Substitutions in a nanobody against ribosomal RNA large subunit methyltransferase H

The target is ribosomal RNA large subunit methyltransferase H from Gammaproteobacteria, an enzyme that methylates 23S ribosomal RNA. The site is largely helical and mixes hydrophobic side chains with polar and acidic ones. The binder is a nanobody of 122 residues. All structures and binding effects described here are predictions, and none has been measured.

Target sequence: MDNTVKIDIITIGDKLPNWANEAVFDYQKRFHSMADFSLSIKAIAPKKRTKTANISNIVAAESAALIAAIPNHYHAIALDVAGQQMSSEALATQLDNYHSQGDNLAILIGGPDGFDDTVRQRVDGRWSVSRLTLPHPLVRVLIVETLYRSVSILHQHPYHRASTMR

Starting nanobody sequence: QVQLVESGGGSAQPGGSLRLSCAVSGSNFTLLAVGWFRQAPGKQRELVARIIKITGETNYADSVKGRFTISRDNGWNTVYLQSNSLKPEDSAVYYCNVQSINIRTGREQDYWGQGTQVTVSS

The predicted pose of the binder on its target:
Amino acid sequence: MDNTVKIDIITIGDKLPNWANEAVFDYQKRFHSMADFSLSIKAIAPKKRTKTANISNIVAAESAALIAAIPNHYHAIALDVAGQQMSSEALATQLDNYHSQGDNLAILIGGPDGFDDTVRQRVDGRWSVSRLTLPHPLVRVLIVETLYRSVSILHQHPYHRASTMR
Amino acid sequence: QVQLVESGGGSAQPGGSLRLSCAVSGSNFTLLAVGWFRQAPGKQRELVARIIKITGETNYADSVKGRFTISRDNGWNTVYLQSNSLKPEDSAVYYCNVQSINIRTGREQDYWGQGTQVTVSS
Repeated sequence: MDNTVKIDIITIGDKLPNWANEAVFDYQKRFHSMADFSLSIKAIAPKKRTKTANISNIVAAESAALIAAIPNHYHAIALDVAGQQMSSEALATQLDNYHSQGDNLAILIGGPDGFDDTVRQRVDGRWSVSRLTLPHPLVRVLIVETLYRSVSILHQHPYHRASTMR
Repeated sequence: QVQLVESGGGSAQPGGSLRLSCAVSGSNFTLLAVGWFRQAPGKQRELVARIIKITGETNYADSVKGRFTISRDNGWNTVYLQSNSLKPEDSAVYYCNVQSINIRTGREQDYWGQGTQVTVSS
């Protein structure tokens, strides 16, 4: 049996500026070197926002797409400004629990107008990266960095802190 | 929160063996790594052996490679240091060290045992 915890980021937003794509790719590559964890990103194209568009219908369609993409038997967490703020250490504890139980994790990120209550009702919890209003590309970079830092804590990799362990 | 109790120390002849044990108990912590350190009189505390919980990766001081083995039970309730081919220079107080995350505070926190004496006759 594979002991790897699969972490799937499922996000509305299939296009990022080059700097964000490069940062996300770099952290995904670093996960390749870490035992017991893998990171994949499934990006879903956002619905077009025209001047006459009904935003509620767009958000509902994007929310349904996020939910439909959750693999069977995954724990699901939504990124939500109102969610629980988690330190890298707290996230490491959660990842350790998933590893011990043989569980996988899906992290849902809404589009420009967020997601609706169907996502909130479907997921097992909600996390906040920051209470600050942040642009979409930066949120994507921050979540992948935070996940890598949390895995680095579990692996005791020097990335997470100055080397105080000798 | 976390208590560490070392045992298995004592006296040995050169070439002999001792098995050190560290009982790890407590609650509300996430275990990251367990190590054995030692300190001889007048010397700085040094790492002897370490094992990382998630990967099982081990590290040993050069002075003990091939002679000492760190291991644990399945539940990480007890961690061992099998110390073979002992030399007088292995004489020291041996300390168990646990690196953890305190679940209540979310902060990394280290714990140390009180130490167990190992004395190898010269």

Residues are numbered sequentially along each chain, without an antibody numbering scheme. At the start, the nanobody's first binding loop, CDR1, lies against target Thr93, Asp96, Ile153 and Leu154. CDR2 covers the area around target His155, and CDR3 reaches target Glu89 and His160. Each round alters the best design so far, called the incumbent, and is judged against it.

1. Binder Ile103 in CDR3, which rests against target Thr93, becomes Val. The variant is predicted to bind about as well as the incumbent, which is retained. Valine, one carbon smaller, only grazes Thr93, suggesting that this contact contributes little.

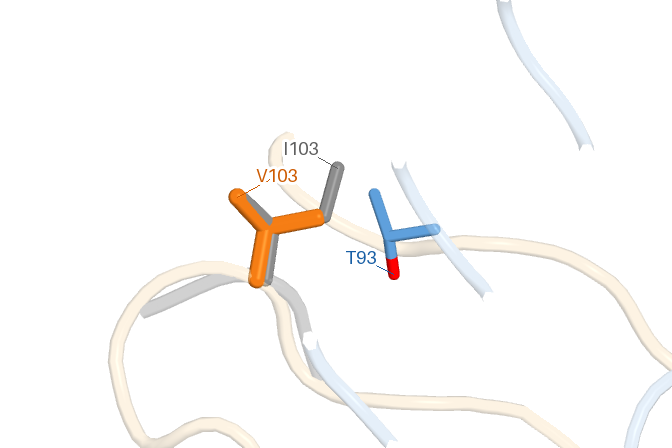
Ile103 to Val beside target Thr93, with the old side chain in gray, the new one in orange and target residues in blue. Throughout, dashed lines are the polar contacts of just the one model drawn; the description keeps to bonds found in a majority of the models.

2. Binder Thr55 in CDR2, which lies against target His155, becomes Ser. The substitution is computed to be affinity-enhancing and is carried forward. Ser55 only brushes target Asp36 and His155, while binder Ile54 gains contact with Asp36 and binder Arg50 loses its hydrogen bond to target Gln156. Removing the threonine methyl group may let the loop settle more comfortably.

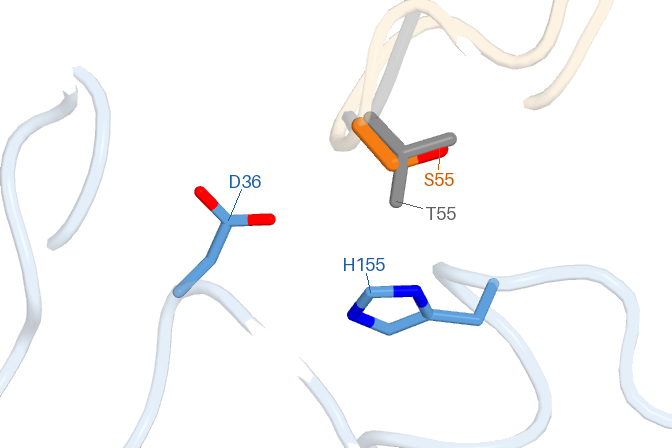
Thr55 to Ser, with target Asp36 and His155.

3. Binder Gly106 in CDR3, in faint contact with target Ser87 and Glu89, becomes Met. This is predicted to reduce affinity sharply, and the incumbent stays. No reliable bound arrangement emerges. The long side chain may be hard to accommodate so near the target's helix.

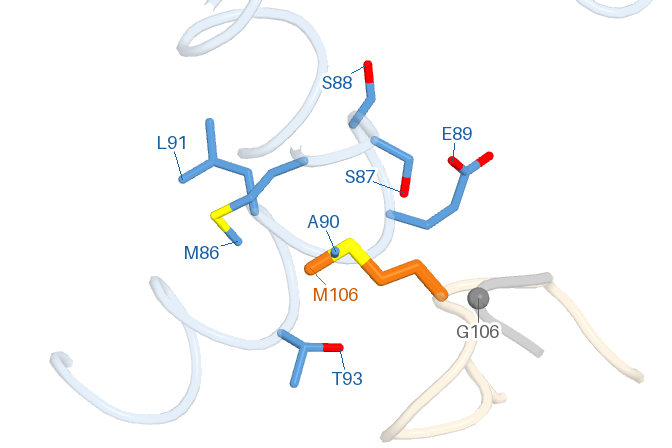
Gly106 to Met, overlaid on the earlier pose, with target Ser87, Glu89, Ala90 and nearby residues.

4. The same Gly106, beside target Ser87 and Glu89, becomes Val. The modelled affinity roughly equals that of the incumbent, so glycine remains. Valine sits against target Glu89 and Ala90. There appears to be room for a compact side chain, although added contact alone brings no clear gain.

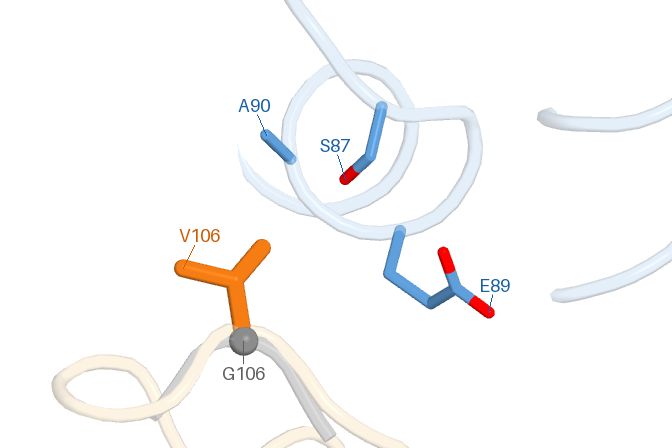
Gly106 to Val, with target Ser87, Glu89 and Ala90.

5. Binder Arg50 in CDR2, now only skimming target Gln156, becomes Pro. This is expected to lower affinity greatly and is discarded. The variant cannot be placed on the target with confidence. So faint a contact hardly explains the loss; more likely proline, which lacks a backbone NH, disturbs the strand leading into the loop.

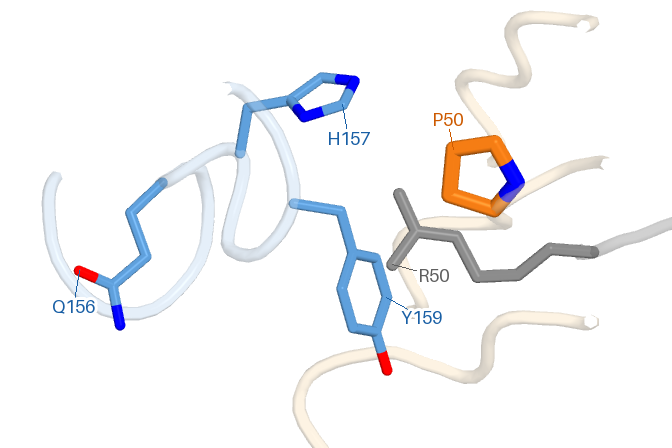
Arg50 to Pro, with target Gln156, His157 and Tyr159.

6. Two binder substitutions come together, Leu32 to Pro in CDR1 and Arg50 to Lys. Leu32 nestles against target Ile153, Leu154 and Gln156, and Arg50 grazes Gln156. The variant is predicted to be a far weaker binder than the incumbent and is dropped. It has no dependable docking position. Proline could both remove hydrophobic contact and distort CDR1, but its effect cannot be separated from that of the lysine.

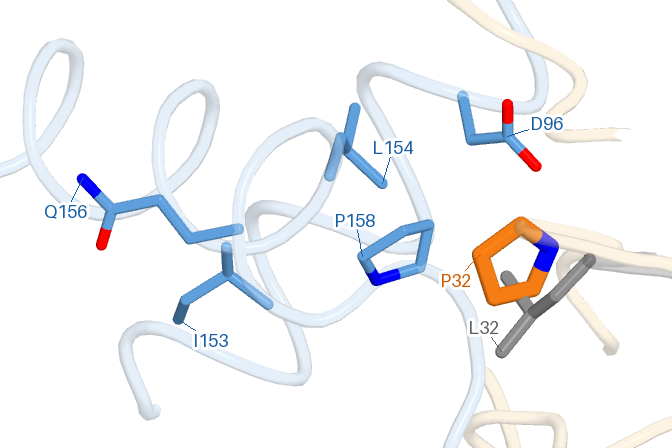
Leu32 to Pro, with target Ile153, Leu154, Gln156 and nearby residues.

7. Binder Leu32 and Ile101 both become Phe. Leu32 contacts target Ile153, Leu154 and Gln156, while Ile101 in CDR3 contacts target Glu89 and Ile153. The pair is computed to be strongly affinity-lowering and is not kept. No convincing complex forms in the model. Two aromatic rings may crowd the surface around Ile153, though either alone could be responsible.

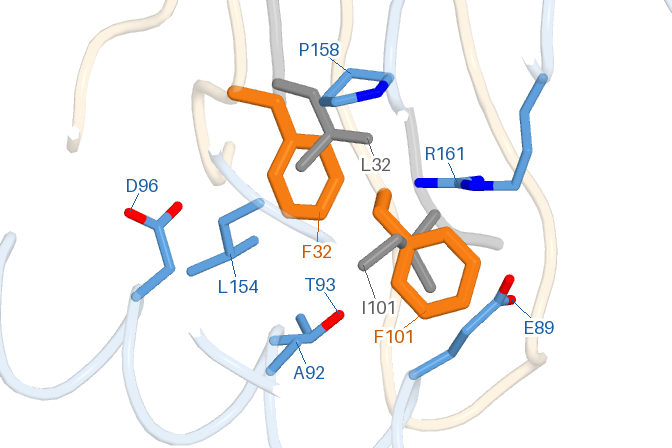
Leu32 to Phe and Ile101 to Phe, with target residues including Glu89, Thr93, Asp96 and Leu154.

8. Binder Gln99 in CDR3, hydrogen-bonded to target Gln156, becomes Asn. This is predicted to leave affinity about the same, and the incumbent stands. The shorter amide keeps the bond, and binder Ala33 comes into contact with Gln156. Either side-chain length seems able to present the amide.

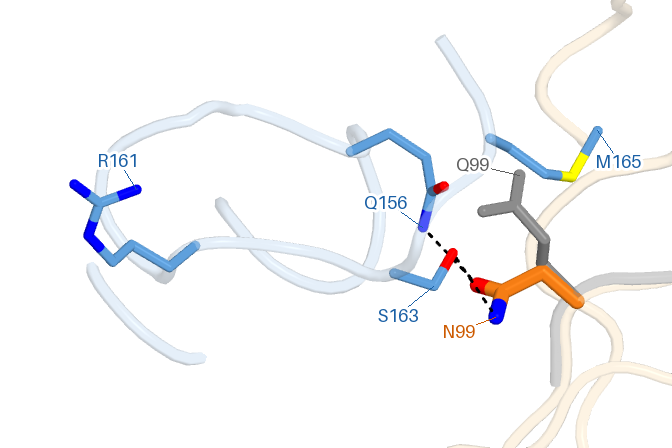
Gln99 to Asn, with target Gln156, Arg161, Ser163 and Met165.

9. Binder Ile52 in CDR2, which leans on target His155 and Gln156, becomes Gln. The computed affinity trails far behind that of the incumbent, so isoleucine stays. The variant's placement is uncertain. Although both target residues are polar, their surfaces probably suit a firm hydrophobic partner better than a flexible amide.

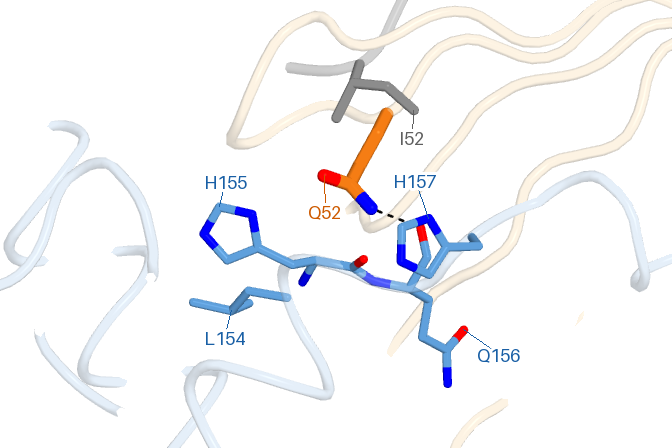
Ile52 to Gln, with target Leu154, His155, Gln156 and His157.

10. This round combines binder Ile52 to Thr with Lys53 to His. Ile52 contacts target His155 and Gln156, and Lys53 forms a salt bridge with target Asp96. The pair is expected to lower affinity and is set aside. The nanobody docks differently: Thr52 just reaches target Glu89, while His53 makes a backbone hydrogen bond to Glu89 and touches target Thr164. Losing the packing, the salt bridge or both may release CDR2 from its former position.

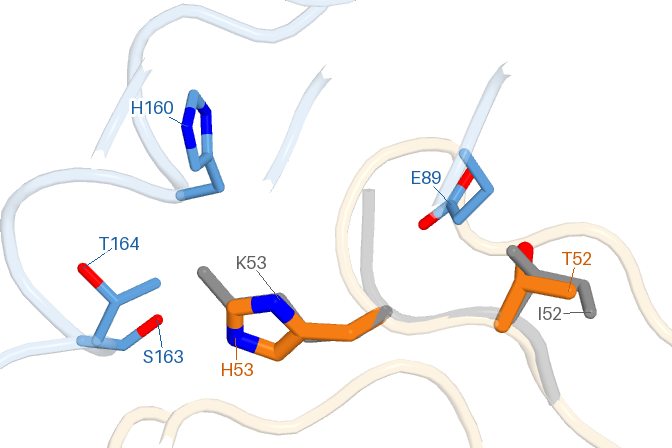
Ile52 to Thr and Lys53 to His, with the old binder overlaid on the new pose near target Glu89, His160, Ser163 and Thr164.

11. Binder Lys53, the charged partner of target Asp96, becomes Gly. The variant is modelled as a much weaker binder than the incumbent and is rejected. No trustworthy binding mode is found. Glycine removes the positive charge and also loosens the backbone, so the salt bridge may be only part of the explanation.

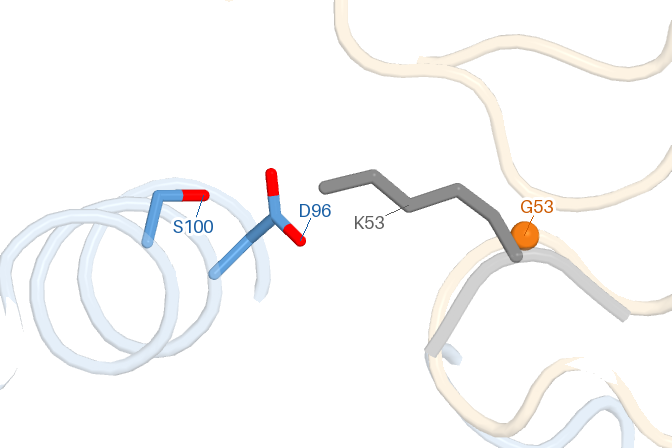
Lys53 to Gly, overlaid on the earlier pose, with target Asp96 and Ser100.

12. Binder Thr30 in CDR1, which hydrogen-bonds to target Thr93 and touches Asp96, becomes Tyr. The substitution is predicted to be severely affinity-lowering, and threonine is kept. The model gives no clear docking geometry. Tyrosine also has a hydroxyl, but carries it beyond a bulky ring, probably too far out for the same bond.

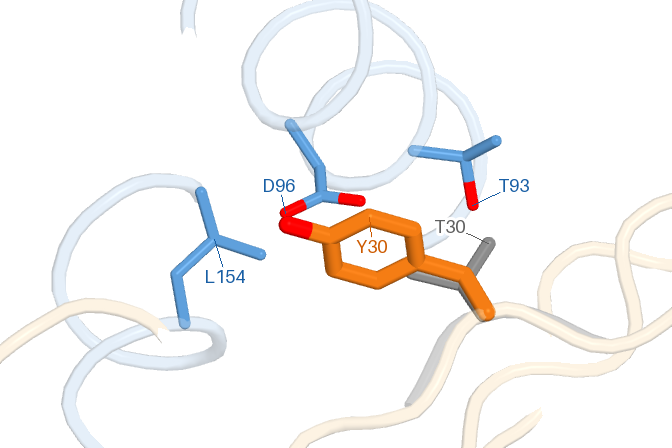
Thr30 to Tyr, overlaid on the earlier pose, with target Thr93, Asp96 and Leu154.

13. Binder Ile54 in CDR2, surrounded by target Asp36, Phe37, His99, Leu154 and His155, becomes Phe. This is predicted to reduce affinity greatly, leaving the incumbent in place. The complex cannot be modelled reliably. The pocket plausibly fits a branched aliphatic group but not a larger, flat ring.

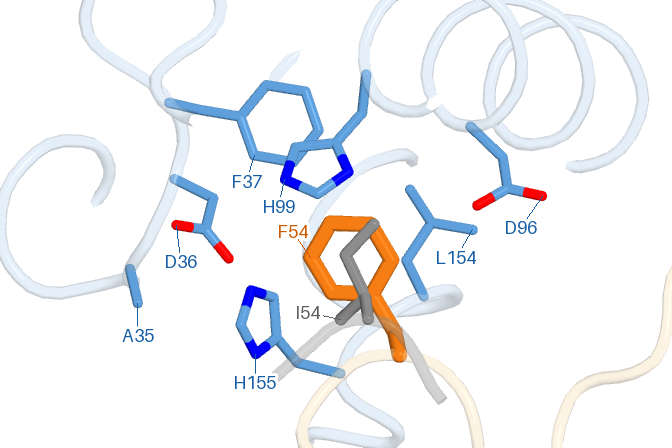
Ile54 to Phe, with target residues including Asp36, Phe37, His99, Leu154 and His155.

14. Binder Thr30 to Lys is paired with Ile54 to Tyr. Thr30 meets target Thr93 and Asp96, and Ile54 occupies the pocket beside target Phe37. The predicted affinity falls far short of the incumbent's, and neither substitution is kept. No settled binding position appears. Excess bulk would agree with rounds 12 and 13, but the individual effects are unresolved.

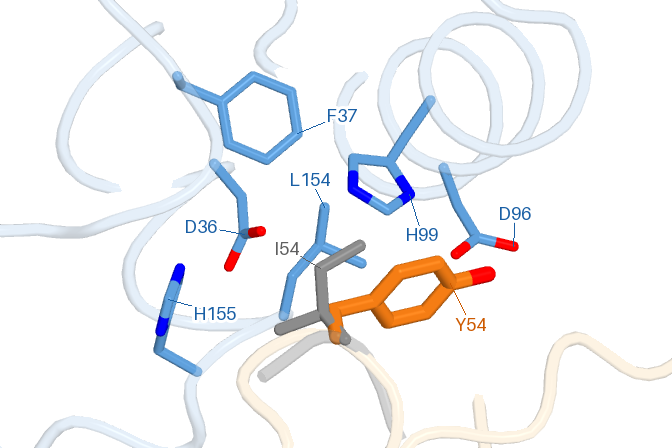
Ile54 to Tyr, overlaid on the earlier pose, with target Phe37, His99, Leu154, His155 and nearby residues.

15. Binder Ala33 to Ser in CDR1 is paired with Gln109 to Glu in CDR3. Ala33 lightly touches target Gln156, and Gln109 has no consistent target contact. Together they are expected to raise affinity, and both enter the incumbent. Ser33 hydrogen-bonds to Gln156, while Glu109 still has no steady partner on the target. The new bond is the likelier cause, although the added charge may also matter.

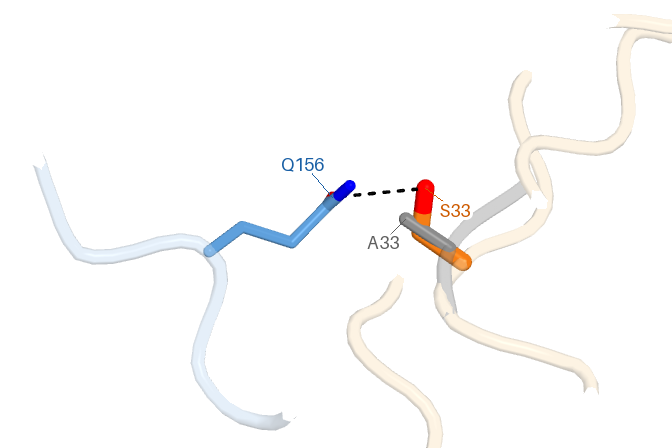
Ala33 to Ser, with target Gln156.

16. Binder Gly106, now just grazing target Glu89, becomes Asn. The variant is predicted to be a stronger binder than the incumbent and replaces it. Asn106 rests against target Ala90. A compact amide may add contact while remaining compatible with water and the nearby acidic side chain.

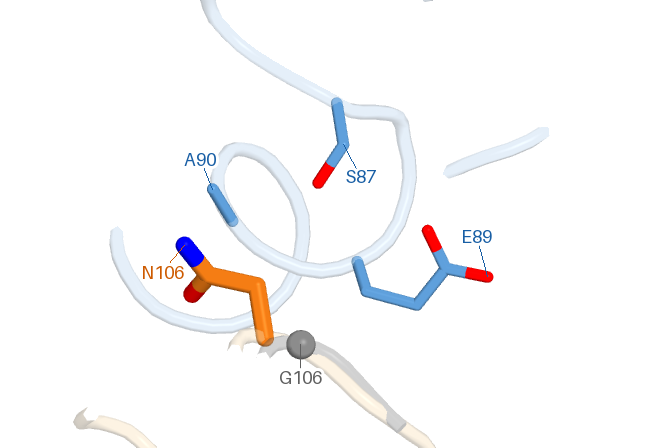
Gly106 to Asn, with target Ser87, Glu89 and Ala90.

17. Binder Ser55, lightly touching target Asp36 and His155, returns to Thr. The reversal is computed to be strongly affinity-lowering, so serine stays. No well-defined complex results. The direction agrees with round 2, but the contacts do not explain the size, since the starting design docks with threonine here. The intervening substitutions may have made the methyl group harder to accommodate.

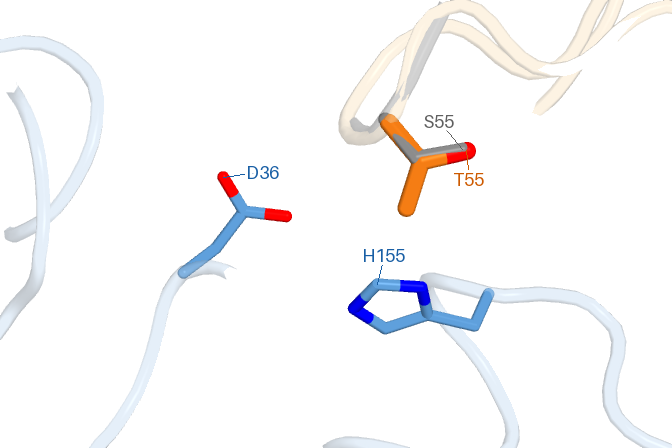
Ser55 to Thr, overlaid on the earlier pose, with target Asp36 and His155.

18. Binder Asn106, which contacts target Ala90, becomes Leu. This is predicted to reduce affinity, and asparagine is retained. Leucine also lies against Ala90, so that contact does not explain the difference. The two side chains are similar in shape, which suggests that this edge of the site prefers a polar one.

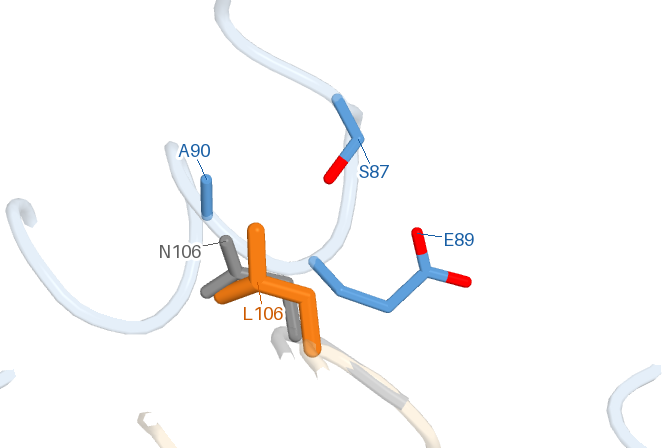
Asn106 to Leu, with target Ser87, Glu89 and Ala90.

The best design is the incumbent from round 16, carrying Ala33 to Ser, Thr55 to Ser, Gly106 to Asn and Gln109 to Glu. It is predicted to bind far better than the starting nanobody, although its interface is modelled with only moderate confidence.

Final nanobody sequence: QVQLVESGGGSAQPGGSLRLSCAVSGSNFTLLSVGWFRQAPGKQRELVARIIKISGETNYADSVKGRFTISRDNGWNTVYLQSNSLKPEDSAVYYCNVQSINIRTNREEDYWGQGTQVTVSS

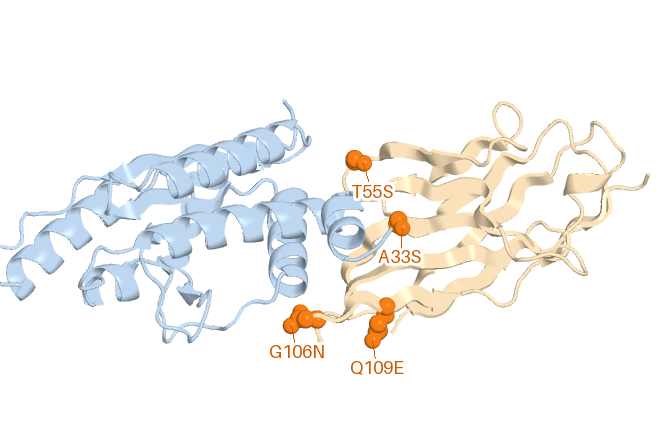
The final complex, with the target in pale blue, the binder in pale orange and the side chains that differ from the start as orange spheres.

Against this target, the predictions favor a closely fitted aliphatic center. Binder Ile54 fills the pocket formed by target Asp36, Phe37, His99, Leu154 and His155, and binder Ile52 covers target His155 and Gln156. Binder Leu32 lies on target Ile153 and Leu154, though the evidence for keeping it comes only from paired substitutions.

Around that center, they favor well-placed polar groups on the binder: Lys53 for the salt bridge to target Asp96, Thr30 for the hydrogen bond to target Thr93, and Ser33 (tested only with Glu109) plus either amide at position 99 for bonds to target Gln156. Binder Glu108 also hydrogen-bonds to target His160, but its contribution is untested. At the edges, the binder does best with a small serine at 55 and a compact, polar asparagine at 106, while position 103 accepts isoleucine or valine.

The predictions disfavor aromatic rings at binder positions 30 and 54 or at 32 and 101 together, proline at 50, glutamine at 52, glycine at 53, and methionine or leucine at 106. Overall, they favor keeping the central packing and the salt bridge intact while making small polar adjustments around them.